# Substitutions in a minibinder against a Roadblock/LAMTOR2 domain-containing protein

The target is a Roadblock/LAMTOR2 domain-containing protein from unclassified Acidobacteriota, possibly one domain of it.

Target sequence: MKIEERFQDILDKVRDLGAIMLLDKEGEMILMAKKAELDDYDVELFGAQMAVLLAKEIEEKNMNFLFLKGEGGSSATLLLEHHYFLSMYFTGRSFAGYAEKWMEELATHVNEEFF

Starting binder sequence: HAITREELRIALDRYGAASLREIFGDLVEVTRVRNATPEELEDPDVPELITETVTITPEELAAEMLDVVERNA

The predicted pose of the binder on its target:
């Protein structure tokens, strides 16, 4: 199964998941899947913002997760091998623990297939 | 179709706080999870995973992002 198809499959299964983003070490969007109501540019900007937030922690290689939580949405971002980033954006009241499970599983697949 | 560093800087400066406020609301709880350094682990009370949570405004978060981009440009 292609990574893009895996992203879409997860997006369809997780109720409040709005977007899944794979970004390179500079924050540039490599792949994304998103709900149709979201704008491509807004998702690309959000992904770059998440990558920037982790940038100063990359040197430690020990960073595992960045979680952002607000009243209207939340996100979880994970550093992958070779300083790539995997990020998920959730609308509404997200399932942070549930998201972590999906992120870890997807991160494993991306690390095996992309690298 | 790479977004350049300058394009990212302009977008963060112009739209960053507003977009974050639209997404998250008035306050953002930011949680960073990292491994403790070997130096930190010399203290037996320090756990192997360190979680740091702060609550900040979208404007403060956008400013942090912009500062990182400008220092590394």
């Amino acid at each position: 199964m292609k990574i893009e198809e895996r992203f879409q499959d997860i997006l369809d299964k997780v109720r409040d998941l709005g977007a899944i983003m794979l970004l390179d070490k500079e924050g540039e969007m490599i792949l994304m899947a998103k709900k149709a109501e979201l704008d491509d540019y807004d998702v690309e900007l959000f992904g770059a913002q998440m990558a920037v937030l982790l940038a100063k922690e990359i040197e430690e290689k020990n960073m595992n997760f960045l979680f952002l939580k607000g009243e209207g949405g939340s996100s979880a971002t994970l550093l992958l091998e070779h300083h790539y980033f995997l990020s998920m954006y959730f609308t509404g009241r997200s399932f942070a623990g549930y998201a972590e499970k999906w992120m870890e599983e997807l991160a494993t697949h991306v690390n095996e297939e992309f690298f | 179709h790479a977004i350049t560093r300058e394009e990212l800087r302009i977008a963060l400066d112009r739209y960053g706080a507003a977009s974050l406020r639209e997404i998250f609301g008035d306050l953002v709880e930011v949680t960073r999870v990292r491994n403790a350094t070997p130096e930190e682990l010399e203290d037996p009370d320090v756990p192997e995973l360190i979680t740091e949570t702060v609550t900040i405004t979208p404007e403060e978060l956008a400013a942090e992002m912009l500062d990182v981009v400008e220092r590394n440009a």

All structures and outcomes described here are model predictions, and none has been checked by experiment.

## Trial 1: L12M and E64F

Changing binder L to M at position 12 and E to F at position 64 weakens predicted binding, so the starting design remains the parent. In the first helix, M12 touches target Q49 as leucine does. In the third helix, F64 rests on target L53 but gives up the salt bridge to target K56, a likely cost.

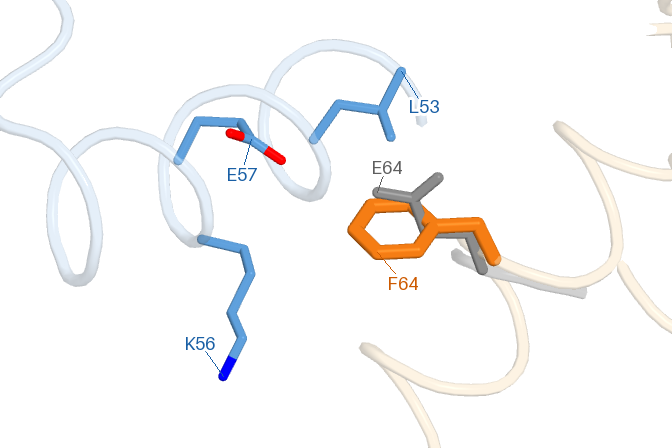
E to F at position 64 near target L53, K56 and E57, with the old side chain gray, the new one orange and target residues blue. In every panel, a dashed line is a polar contact in that particular model; only those that persist from model to model count as bonds in the text.

## Trial 2: L8Y and L20N

With L to Y at position 8 and L to N at position 20, predicted binding is weaker and the parent is kept. Both sit in the first helix. Y8 extends leucine's contact with target A48 to L45, Q49 and V52, while position 20 stays peripheral. However, binder L12 loses target Q49, and binder R71 nears the like-charged target K56. The ring may displace neighboring packing.

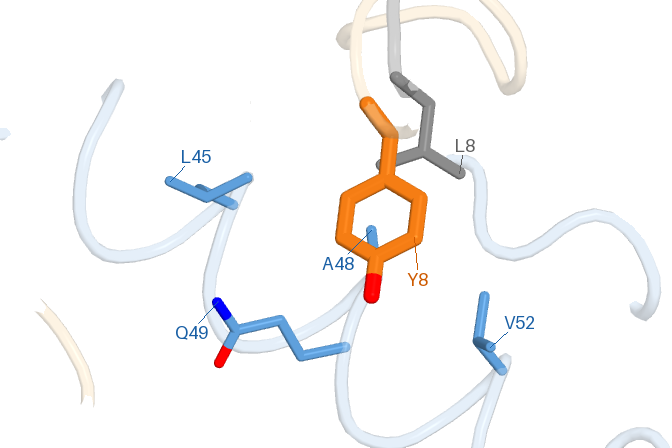
L to Y at position 8, with target L45, A48, Q49 and V52.

## Trial 3: R5K and E29D

R to K at position 5 and E to D at position 29 leave predicted binding essentially unchanged, and neither is adopted. K5 forms a salt bridge with target E26, which arginine only grazes. In the first strand, the shorter D29 keeps the backbone hydrogen bond to target K69 but no longer packs against it. Gain and loss may cancel.

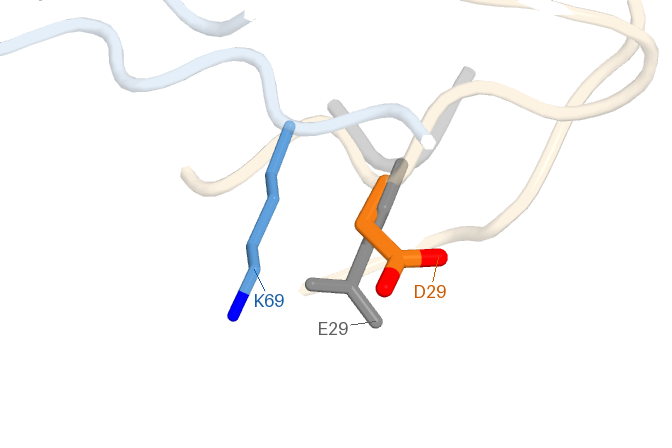
E to D at position 29, beside target K69.

## Trial 4: N35M and V68I

Predicted binding is comparable after N to M at position 35 and V to I at position 68, so the parent stands. In the first strand, M35 forfeits asparagine's hydrogen bonds to target N62 and N64. In the third helix, the larger I68 reaches beyond target V52 to L53 and K56, perhaps compensating.

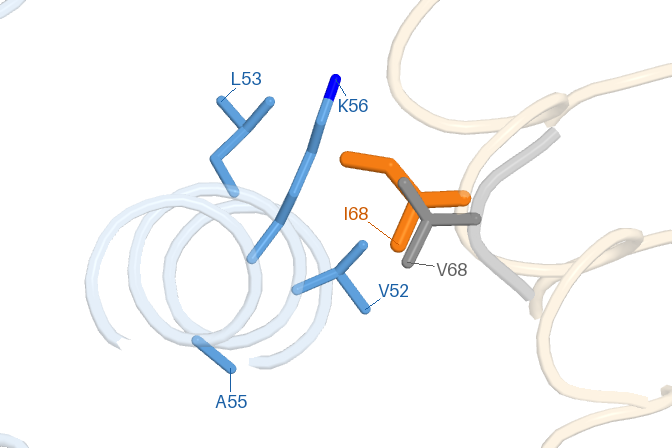
V to I at position 68, with target V52, L53, A55 and K56.

## Trial 5: G16V and V69T

G to V at position 16 and V to T at position 69 give weaker predicted binding and are dropped. Position 16 remains at the fringe of target Q49, while the more polar T69 loses valine's contact with target V52. Binder Y15 gains target L45, but binder A2, L8 and L12 lose their contacts, suggesting that the first helix shifts.

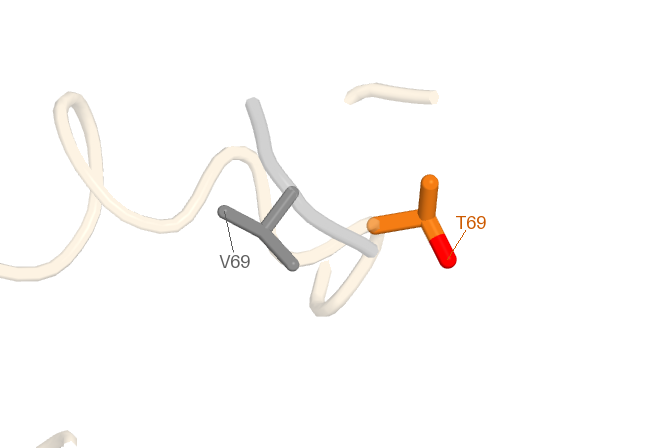
V to T at position 69, with the old binder overlaid on the new pose and no target residue near enough to show.

## Trial 6: V28E and L49V

The parent is retained because V to E at position 28 and L to V at position 49 weaken predicted binding. In the first strand, E28 gains a salt bridge to target R93 and a backbone hydrogen bond to target K69. It also abandons valine's packing against target L68 and approaches the negative target E71, which may outweigh those gains. V49, in the second strand, loses a marginal contact with target N64.

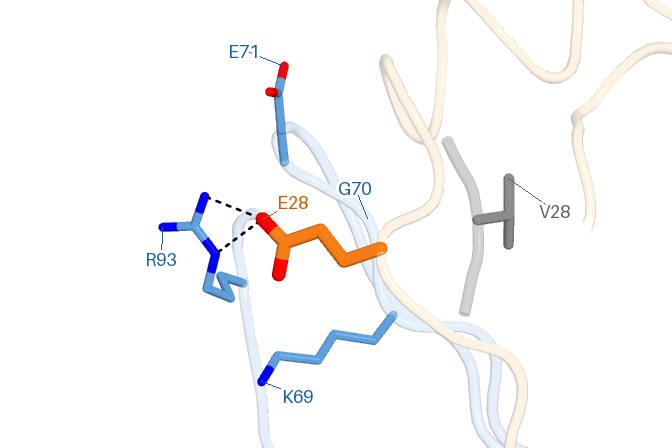
V to E at position 28 near target K69, G70, E71 and R93, with the old binder overlaid on the new pose.

## Trial 7: I23F and L27M

Substituting I to F at position 23 and L to M at position 27 makes little difference to predicted binding, and the parent stays. In the first helix, F23 preserves contacts with target F46, G73 and Y89, adding D42 and a hydrogen bond to Y89. Loop position 27 stays peripheral. The site seems to accept a ring without rewarding it.

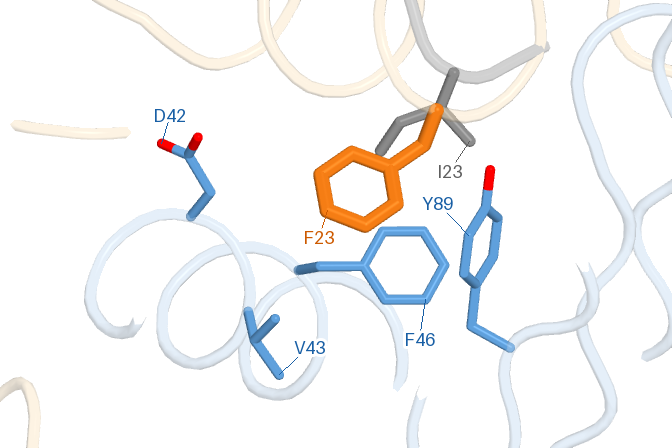
I to F at position 23, with target D42, V43, F46 and Y89.

## Trial 8: L49F and L61M

L to F at position 49 and L to M at position 61 leave predicted binding about level and are not carried forward. F49 has no stable target contact. In the third helix, M61 keeps target L53 and also reaches target L68, but binder N35 loses its hydrogen bonds, possibly offsetting the added packing.

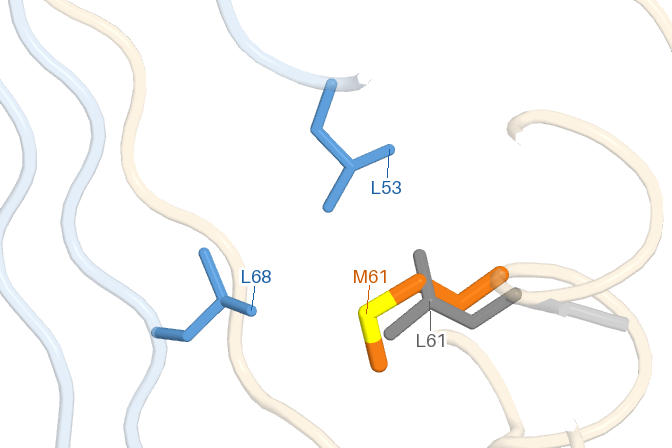
L to M at position 61, with target L53 and L68.

## Trial 9: N35D and V68Y

Predicted binding is stronger with N to D at position 35 and V to Y at position 68, and this design becomes the parent. D35 retains only the hydrogen bond to target N64. Where valine touches target V52, Y68 lies against target A55 and K56 and hydrogen-bonds to target E59. A ring with a polar tip plausibly suits this partly charged helix face. Binder E52 also gains a salt bridge to target K61, and neither substitution can be credited alone.

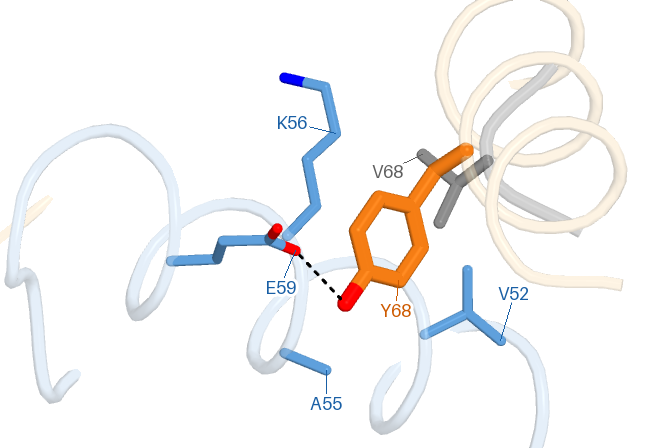
V to Y at position 68, with target V52, A55, K56 and E59.

## Trial 10: E29L and R34S

E to L at position 29 and R to S at position 34 weaken predicted binding, leaving the parent in place. Both strand positions keep their contacts, with target K69 and M63 respectively. Removing a negative charge beside that lysine could matter, as could the lost contact between binder E52 and target M63, but the cause is unclear.

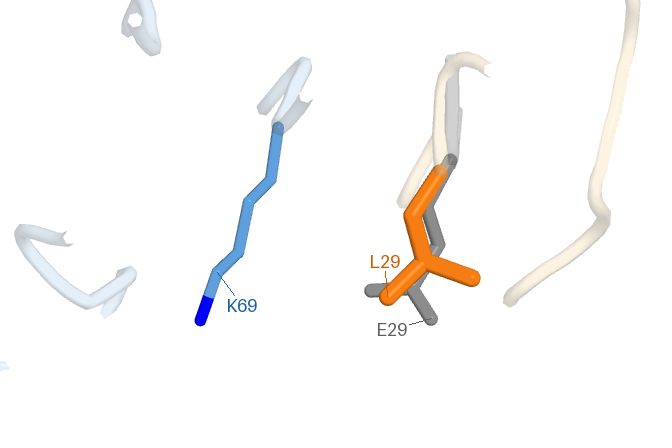
E to L at position 29, beside target K69.

## Trial 11: V28F and Y68L

After V to F at position 28 and Y to L at position 68, predicted binding is much weaker, and both are discarded. F28 still touches target L68. The leucine at binder position 68 packs against target V52, L53 and K56 but cannot hydrogen-bond to E59. Binder I3, L8 and L20 also lose contacts. The missing hydroxyl may contribute, although the bulkier F28 could also disturb the fit.

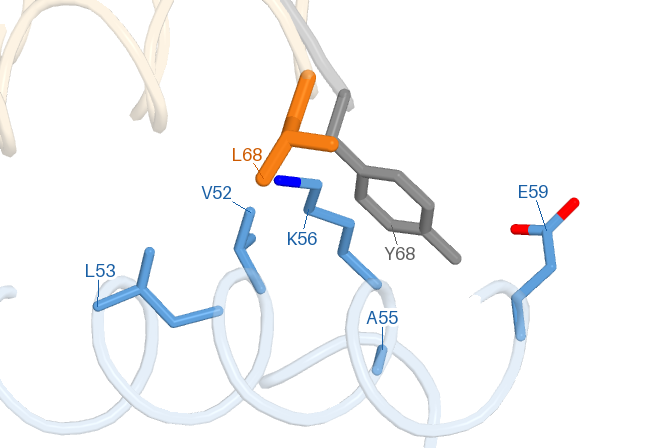
Y to L at position 68, with target V52, L53, A55, K56 and E59.

## Trial 12: H1L and L12A

H to L at position 1 and L to A at position 12 yield weaker predicted binding, so the parent is unchanged. The terminal residue loses only a glancing contact with target E44. A12 no longer reaches target Q49, and binder L20 loses that contact too, suggesting a more loosely seated first helix.

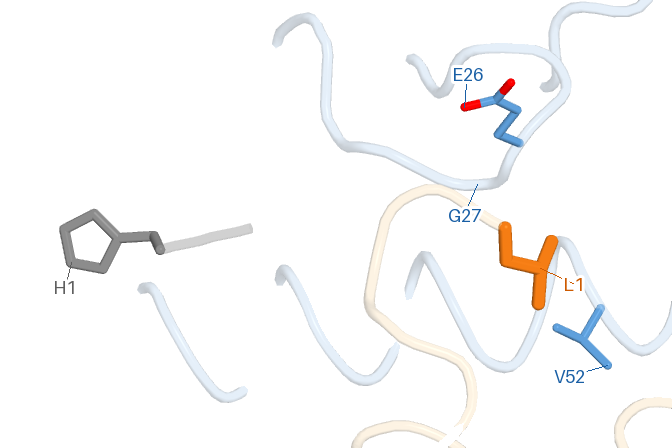
H to L at position 1, with target E26, G27 and V52 and the old binder overlaid on the new pose.

## Trial 13: G16A and F24Y

G to A at position 16 and F to Y at position 24 strengthen predicted binding, and both enter the parent. Y24 keeps phenylalanine's packing against target F46, L68, G70, G73 and S74, and its backbone hydrogen bonds to E71 and G72. It now also hydrogen-bonds to target S75, presumably through the added hydroxyl. A16 hardly meets the target but may stabilize the helix better than glycine or the branched valine of trial 5.

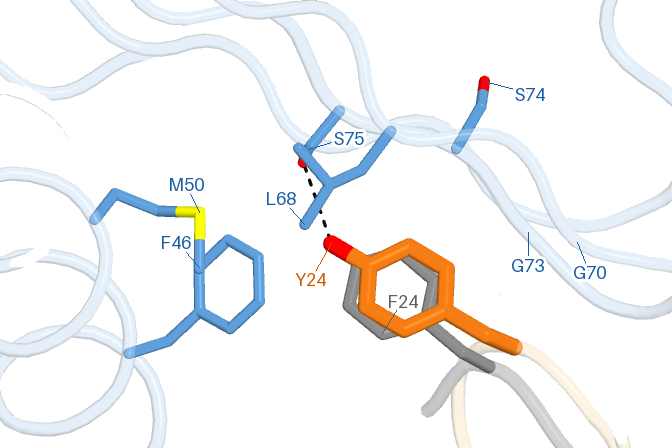
F to Y at position 24, with target F46, M50, L68, G70, G73, S74 and S75.

## Trial 14: V30Y and L49N

Stronger predicted binding follows V to Y at position 30 and L to N at position 49, giving a new parent. In the first strand, V30 touches only target L68, whereas Y30 spans target L53, E57, L66 and L68 and hydrogen-bonds to E57. The ring appears to cover a hydrophobic patch while its hydroxyl meets the acidic rim. N49 has no lasting target contact, making Y30 the likelier contributor, though it is not tested alone.

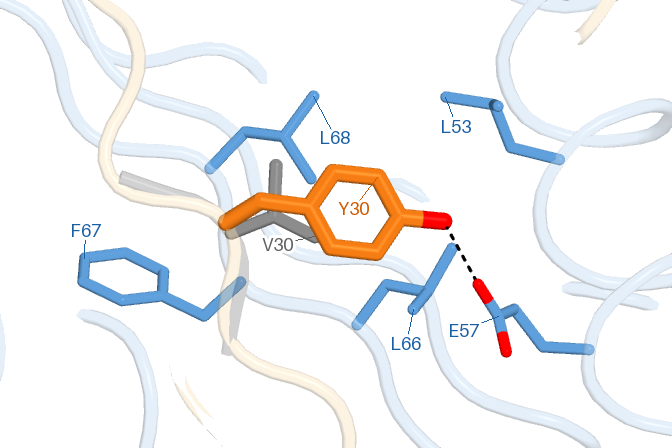
V to Y at position 30, with target L53, E57, L66, F67 and L68.

## Trial 15: I3L and R34I

I to L at position 3 and R to I at position 34 make predicted binding far weaker and are not kept. In the N-terminal loop, L3 retains target Y41 and L45 but loses E44. I34 touches target K61 as well as M63, while binder V33 loses its backbone hydrogen bond to target N64. Disturbed strand pairing may contribute, but the contacts do not fully explain so large a drop.

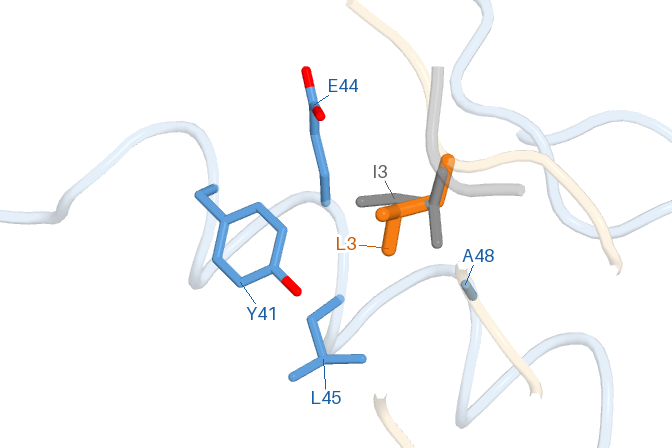
I to L at position 3, with target Y41, E44, L45 and A48.

## Trial 16: L12M and M65S

Predicted binding is much weaker with L to M at position 12 and M to S at position 65, and the parent is retained. M12 only skims target Q49, which leucine packs against. In the third helix, M65 covers target Q49, V52 and L53, whereas the small, polar S65 reaches only L53. Binder Y30 also loses target L53, so the packing over this helix probably loosens.

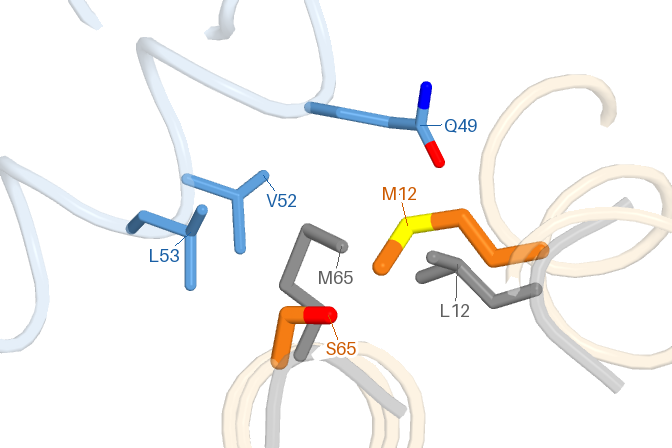
M to S at position 65 and L to M at position 12, with target Q49, V52 and L53.

## What the predictions favor against this target

The best design comes from trial 14 and carries A16, Y24, Y30, D35, N49 and Y68. Its predicted binding is far stronger than that of the starting design, and its interface is modelled with confidence.

Final binder sequence: HAITREELRIALDRYAAASLREIYGDLVEYTRVRDATPEELEDPDVPENITETVTITPEELAAEMLDYVERNA

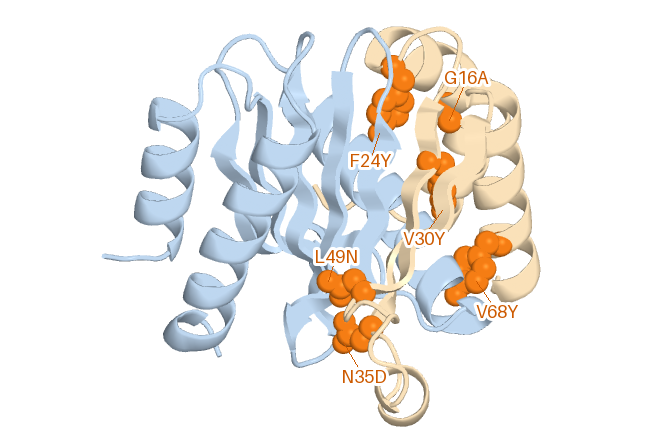
The final complex, with the target pale blue, the binder pale orange and side chains that differ from the start as orange spheres.

The predictions favor a binder strand, residues 28 to 35, paired through its backbone with target N64 to K69, alongside hydrophobic cover of the target helix from Y41 to L53. Binder I3, L8, A11, L12, I23, L61, M65 and V69 supply that cover. Salt bridges at the edges include binder E64 with target K56.

Each improvement includes a tyrosine that combines packing with a hydrogen bond: binder Y24 to target S75, Y30 to E57 and Y68 to E59. Positions 23 and 61 appear to tolerate other hydrophobic side chains, and position 49 needs no target contact.

The predictions disfavor small or polar replacements at binder positions 65 and 69, a bulky ring at 8, and loss of the charge at 64. Every tested replacement of binder L12, V28 or R34 also accompanies weaker predicted binding. Because all substitutions come in pairs, these individual preferences remain inferences.